Student: A phenylalanine sits in a loop just past a helix, with acidic residues nearby, at this site on an MmcQ/YjbR family DNA-binding protein from an unclassified Vibrio.

The target is DALVFKGKGKMFAISAERGGREYVSVKVKPEDGEVLTSQFIDITPGYHLNKRHWVTVYFNGDAEDGLIQDLCERSYDLVVAKLPKAQRTLLGH

The starting 91-residue minibinder is SLMRIRRALRRERRRIRSKSAEVVAKFLEAMSAKDWDGVAKYVNQLIEVRSQLAGLIKRADGVNPQVYQQAKHIHDAQTEFIGKGQAALAQ

Predicted complex (target, then binder):
């Protein structure tokens, strides 16, 4: 069963399990999604979601917890139409 | 020791992946903007990153399977981005 997370009534994240692996799917800018899926094995186009605007991130893979947290925060901001107060790079290095 | 070698390979993969992601983002922006001088510059940088990944893949082979897999994933993606850029420049 999936857990749906909403900001101001709009879905920004879905958490579930697939094949024994926990994942979270989050909204992204399409260009950011292309970077993420090309650079991480365990970030894929959104599972059962619009693949241009969502990615699926499997826990305990090559994406670190800090990146996963950052992606959730960015997704919330996208959904509620907020602009980040400080600029951050996609990978935060 | 082997553990130290495996750890060093993970650090190298992280450093190269960070640079790779930065170059890919700039490349995609240049492609979208039809900034052909930028596209040519970033294709060259993608080739440089792919060369670094090829070296990492060779050193990780038989030593660190996770780094091998992760570096190969990125390496193959860079090959596709390079091809797209070269095709666009040829037009």
């Amino acid at each position: 069963d999936a857990l749906v997370f909403k900001g101001k009534g709009k879905m920004f994240a879905i958490s579930a399990e697939r094949g024994g692996r926990e994942y979270v799917s989050v909204k992204v800018k399409p260009e950011d999604g292309e970077v993420l899926t090309s650079q991480f094995i365990d970030i894929t186009p959104g599972y059962h979601l619009n693949k241009r605007h969502w990615v699926t991130v499997y826990f305990n893979g090559d994406a670190e917890d800090g990146l996963i947290q950052d992606l959730c925060e960015r997704s919330y901001d996208l959904v509620v139409a907020k602009l980040p107060k400080a600029q951050r790079t996609l990978l935060g290095h | 020791s082997l553990m130290r070698i495996r750890r060093a390979l993970r650090r190298e993969r992280r450093r190269i992946r960070s640079k790779s992601a930065e170059v890919v983002a700039k490349f995609l922006e240049a492609m979208s903007a039809k900034d052909w001088d930028g596209v040519a510059k970033y294709v060259n940088q993608l080739i440089e990153v792919r060369s670094q990944l090829a070296g990492l893949i060779k050193r990780a082979d038989g030593v660190n399977p996770q780094v091998y897999q992760q570096a190969k994933h990125i390496h193959d993606a860079q090959t596709e981005f390079i091809g797209k850029g070269q095709a666009a420049l040829a037009q």

How do they meet?

Tutor: Binder helices 1 and 3 lie against that phenylalanine, F40, and its neighbours. Every structure and binding effect here is computed, not measured.

Student: Would round one, Q to F at binder position 70 and K to N at 84, be a step backward?

Tutor: Yes, predicted binding worsens greatly. Q70 rests against target I41 and D62, whereas F70 only grazes target Q39 and I41. Neutral N84 loses the salt bridge to target E34, and binder H73 stops packing against F40. Either substitution could be responsible.

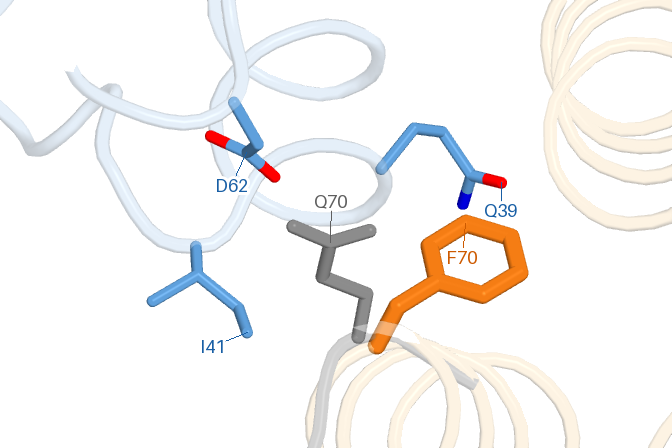
Q to F at position 70 near target Q39, I41 and D62, with the old side chain gray, the new orange and target residues blue. Throughout, dashed lines are the polar contacts of just the one model drawn; a bond that most other predictions lack is treated as absent in the text.

Student: Does round two, L to K at position 28 and H to Y at 73, hurt or help?

Tutor: It hurts predicted binding badly. L28 lies against target E34, while H73 hydrogen-bonds to the backbone of target T37 and F40. Tyrosine may be too long for that arrangement, but the variant cannot be placed reliably.

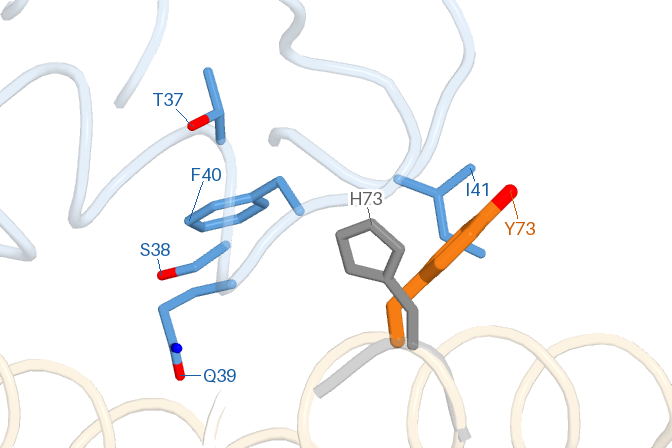
H to Y at position 73, overlaid on the earlier pose beside target T37 through I41.

Student: How does predicted affinity change in round three, with A to Q at position 21 and F to Y at 81?

Tutor: It falls. Position 21 trades target L91 for V35, Q39 and F40. Y81 hydrogen-bonds to target E34 where F81 packs against it, and binder K84 loses its salt bridge there. The new hydroxyl may compete with that lysine.

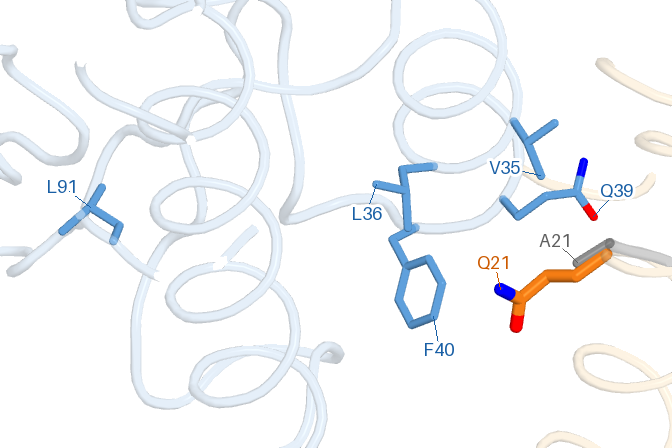
A to Q at position 21 near target V35, Q39, F40 and L91.

Student: True or false: round four, R to W at position 17 and S to N at 20, changes binding very little.

Tutor: False; modelled binding deteriorates sharply. R17 lies along target Q39 and F40 and holds target D62 by a salt bridge and a backbone hydrogen bond. S20 hydrogen-bonds to Q39. Tryptophan cannot supply arginine's charge, though the new contacts are too uncertain to describe.

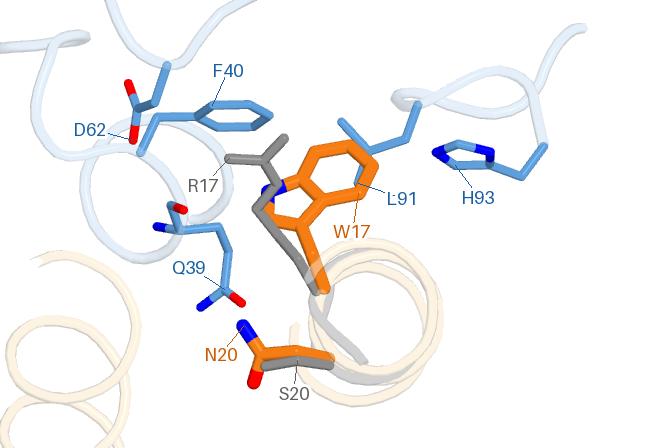
R to W at position 17 and S to N at 20, overlaid on the earlier pose near target Q39, F40 and D62.

Student: Is round five, R to K at position 17 and L to M at 28, a setback?

Tutor: Yes, a large predicted one. K17 keeps the charge but loses target D62, bonding to the backbone of target Q39 instead. Binder R14 loses its salt bridge to target E64. M28 spreads onto target E31 and V35, apparently without compensating.

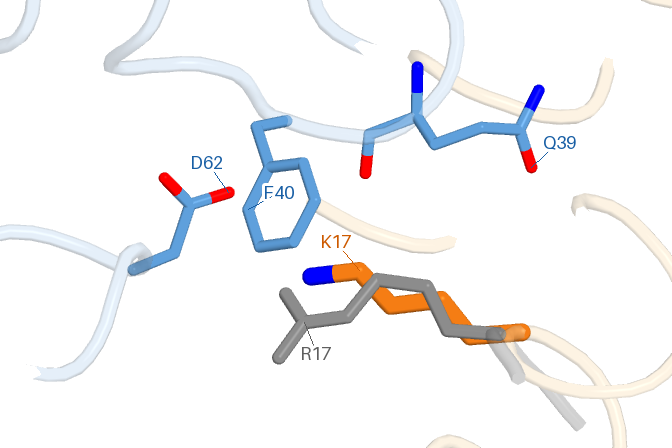
R to K at position 17 beside target Q39, F40 and D62.

Student: Say whether round six, R to A at position 14 and S to R at 20, hurts or helps.

Tutor: It is predicted to hurt severely. Alanine cannot pair with target E64, and arginine may crowd target Q39 where serine fits. Without a dependable pose, that remains inference.

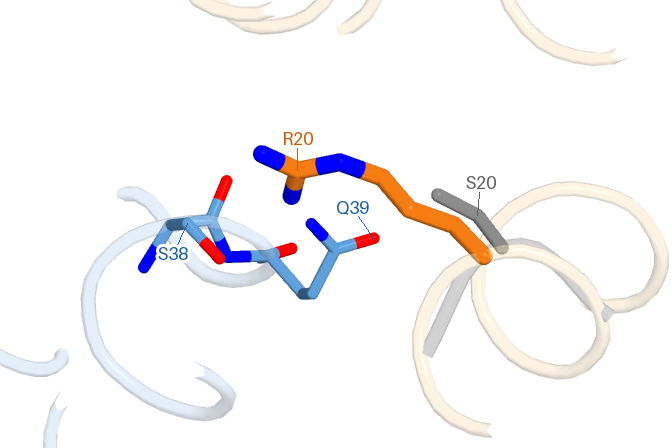
S to R at position 20, overlaid on the earlier pose near target S38 and Q39.

Student: Describe predicted affinity after round seven, R to H at position 17 and L to V at 28.

Tutor: It falls steeply. Like lysine, H17 gives up target D62 for the Q39 backbone, and binder R14 parts from target E64. V28 touches target E31 instead of E34. Binder Q70 gains a hydrogen bond to D62 but leaves target I41.

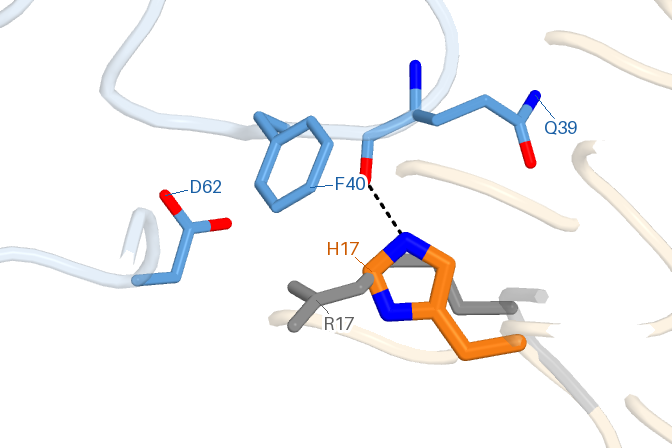
R to H at position 17 near target Q39, F40 and D62.

Student: True or false: round eight, R to L at position 17 and S to Y at 20, makes little difference.

Tutor: False; expected binding is far weaker. The variant's placement is unresolved, but leucine's side chain cannot make arginine's polar bonds to target D62, and tyrosine may be too bulky beside target Q39.

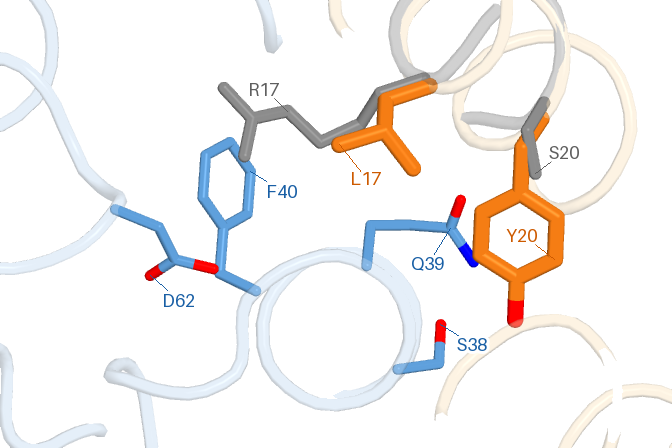
R to L at position 17 and S to Y at 20, overlaid on the earlier pose near target Q39, F40 and D62.

Student: Would round nine, R to L at position 17 with A to H at 21, lose ground?

Tutor: Yes, predicted binding worsens greatly. Position 17 again lacks its charge, and a ring replaces the small alanine beside target L91. No trustworthy arrangement emerges to show which matters more.

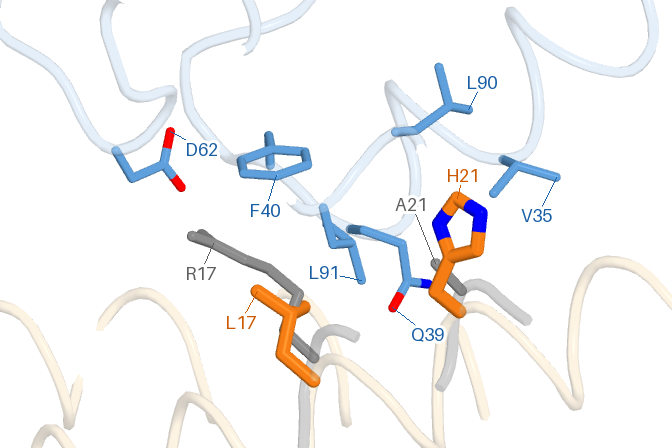
R to L at position 17 and A to H at 21 near target Q39, F40, D62 and L91.

Student: Does round ten, S to N at position 18 and L to K at 28, help or hurt?

Tutor: It hurts computed binding heavily. Yet N18 settles against target L91, which serine only brushes, and K28 adds a salt bridge to target E34 and packing against E31 and V35. These contacts don't explain the loss.

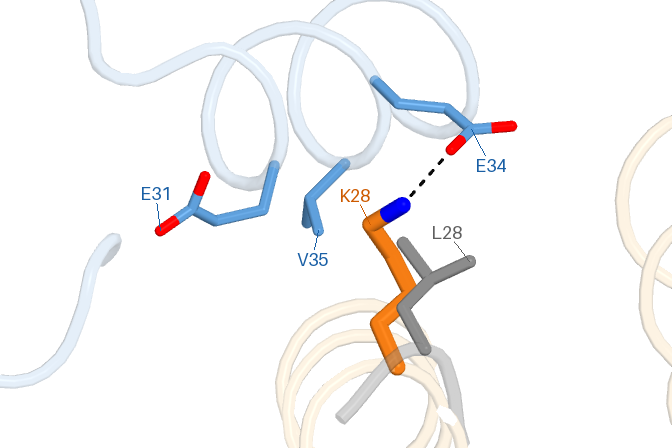
L to K at position 28 beside target E31, E34 and V35.

Student: What happens to predicted affinity in round eleven, with R to Q at position 14 and R to M at 17?

Tutor: It drops sharply. M17 still covers target Q39 and F40, but the bonds to target D62 and E64 disappear, suggesting that covering is insufficient. Binder A21 and Q70 also leave target L91 and I41, respectively.

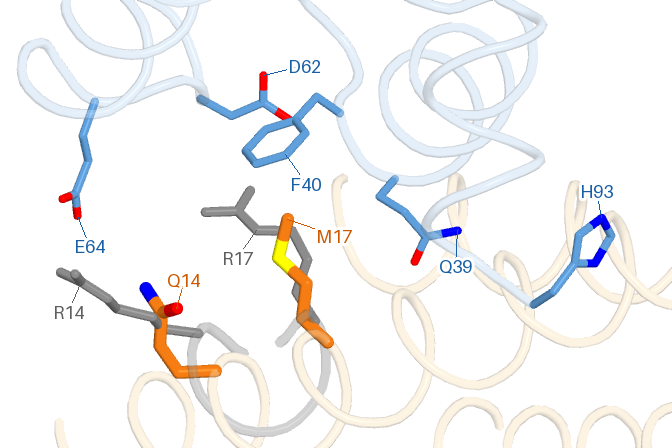
R to Q at position 14 and R to M at 17 near target Q39, F40, D62 and E64.

Student: True or false: round twelve, I to K at position 47 and Q to A at 69, leaves binding much the same.

Tutor: False; predicted binding improves, and this variant replaces the start as the working design. Position 47, in helix 2, has no lasting target contact either way, and position 69 only skims target I41 before and after. The contacts offer no explanation.

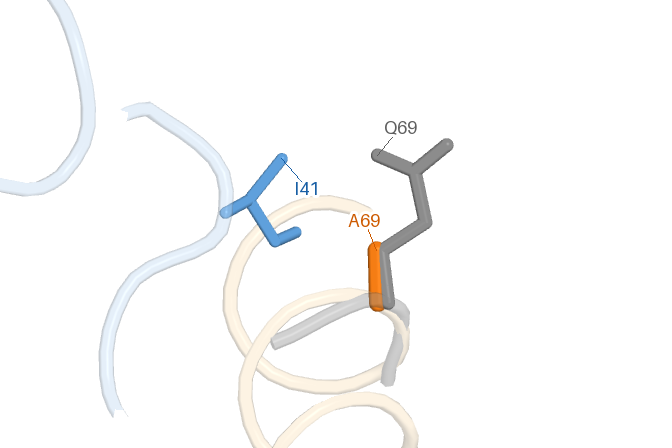
Q to A at position 69 near target I41.

Student: Is round thirteen, R to Y at position 14 and R to H at 17, a step backward?

Tutor: Yes, modelled binding is far below the working design's. Y14 loses target E64, and H17 stays on target Q39 and F40 without reaching D62. Abandoning that acidic patch is a plausible cause.

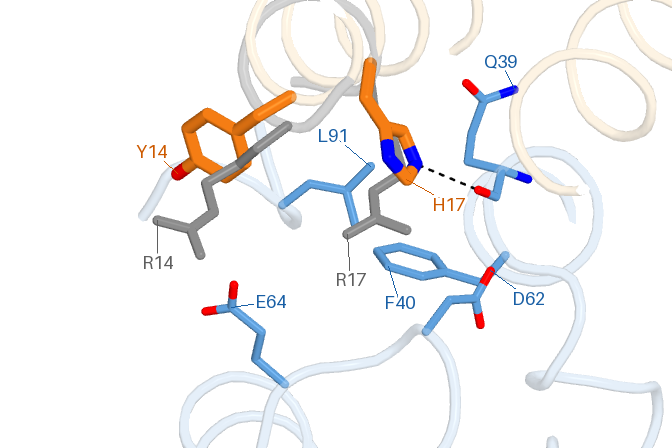
R to Y at position 14 and R to H at 17 near target Q39, F40, D62 and E64.

Student: Say whether round fourteen, R to L at position 13 and E to K at 80, helps or hurts.

Tutor: It helps predicted binding, so both substitutions join the working design. Neither position steadily touches the target, before or after. Replacing glutamate might suit an acidic target, but nothing isolates that effect.

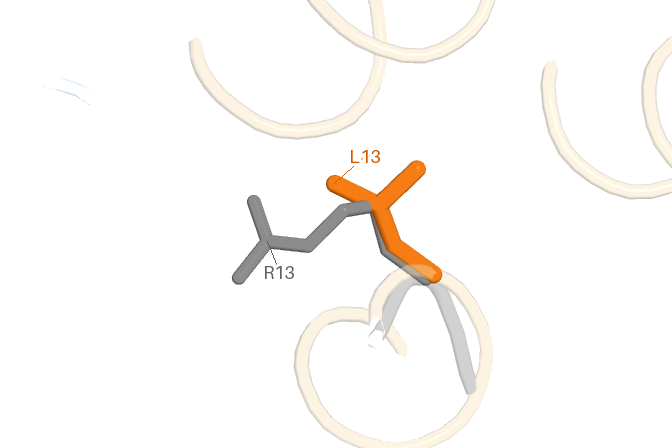
R to L at position 13, with no target residue close enough to draw.

Student: Describe predicted affinity after round fifteen, I to A at position 74 and A to M at 77.

Tutor: It falls a long way. A74 retains little of isoleucine's contact with target Q39, while M77, like alanine, meets target S38. Binder H73 shifts a backbone hydrogen bond from target F40 to S38, and binder F81 and K84 lose target E34. Redistributing bulk may unseat helix 3.

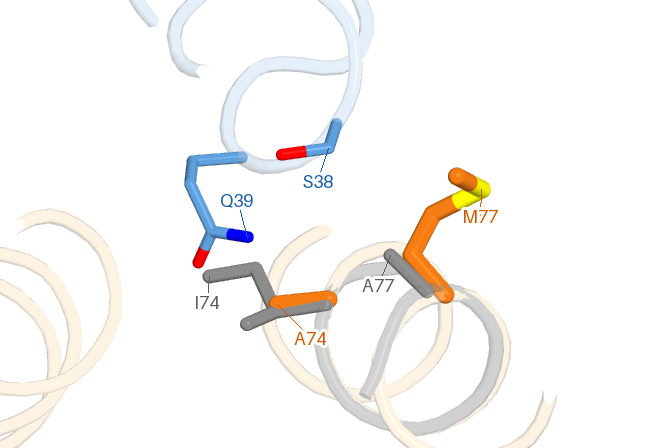
I to A at position 74 and A to M at 77 beside target S38 and Q39.

Student: True or false: round sixteen, R to Y at position 17 and K to R at 84, barely changes binding.

Tutor: False; predicted binding deteriorates greatly. R84 preserves the salt bridge to target E34, but Y17 keeps only target F40, losing Q39 and the D62 backbone, which makes it the likelier cause. Binder A21 and Q70 pick up target Q39, while Q70 leaves target I41.

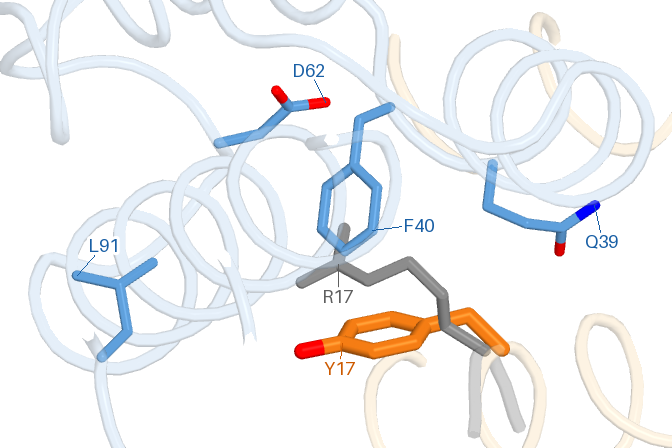
R to Y at position 17 near target Q39, F40, D62 and L91.

Student: Which design comes out best?

Tutor: The one carrying L13, K47, A69 and K80, predicted to bind far better than the start: SLMRIRRALRRELRRIRSKSAEVVAKFLEAMSAKDWDGVAKYVNQLKEVRSQLAGLIKRADGVNPQVYAQAKHIHDAQTKFIGKGQAALAQ

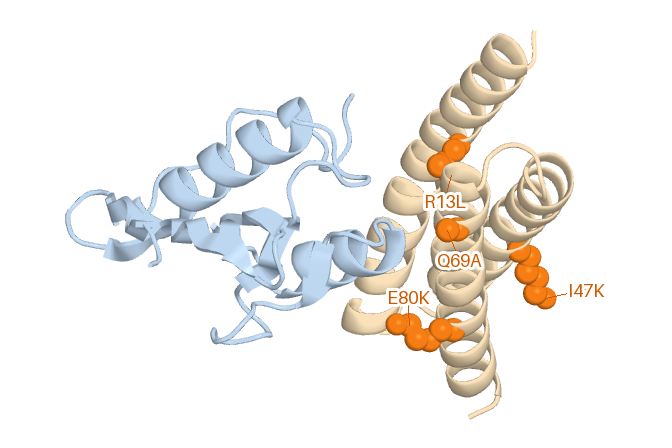
The final complex, with the target pale blue, the binder pale orange and side chains that differ from the start as orange spheres.

Student: What does this target want from a binder?

Tutor: The predictions favor keeping helix 1's arginines: R14 for target E64, and R17 to span target Q39 and F40 and reach the D62 backbone. R17's salt bridge is absent from the final model, so reach and hydrogen bonding may matter more than charge alone. Small S20 and A21 meet target Q39 and L91, and hydrophobic L28 lies against target E34.

On helix 3, they favor polar Q70 beside target I41 and D62, H73 bonding to the target backbone, bulky I74 on target Q39, small A77 on target S38, and aromatic F81 with positive K84 at target E34.

Because the substitutions come in pairs, each preference is an inference. Still, the predictions argue against replacing R17, enlarging the small interface residues or trusting added contacts alone. Their gains come from keeping this face intact and changing positions at or beyond its edge.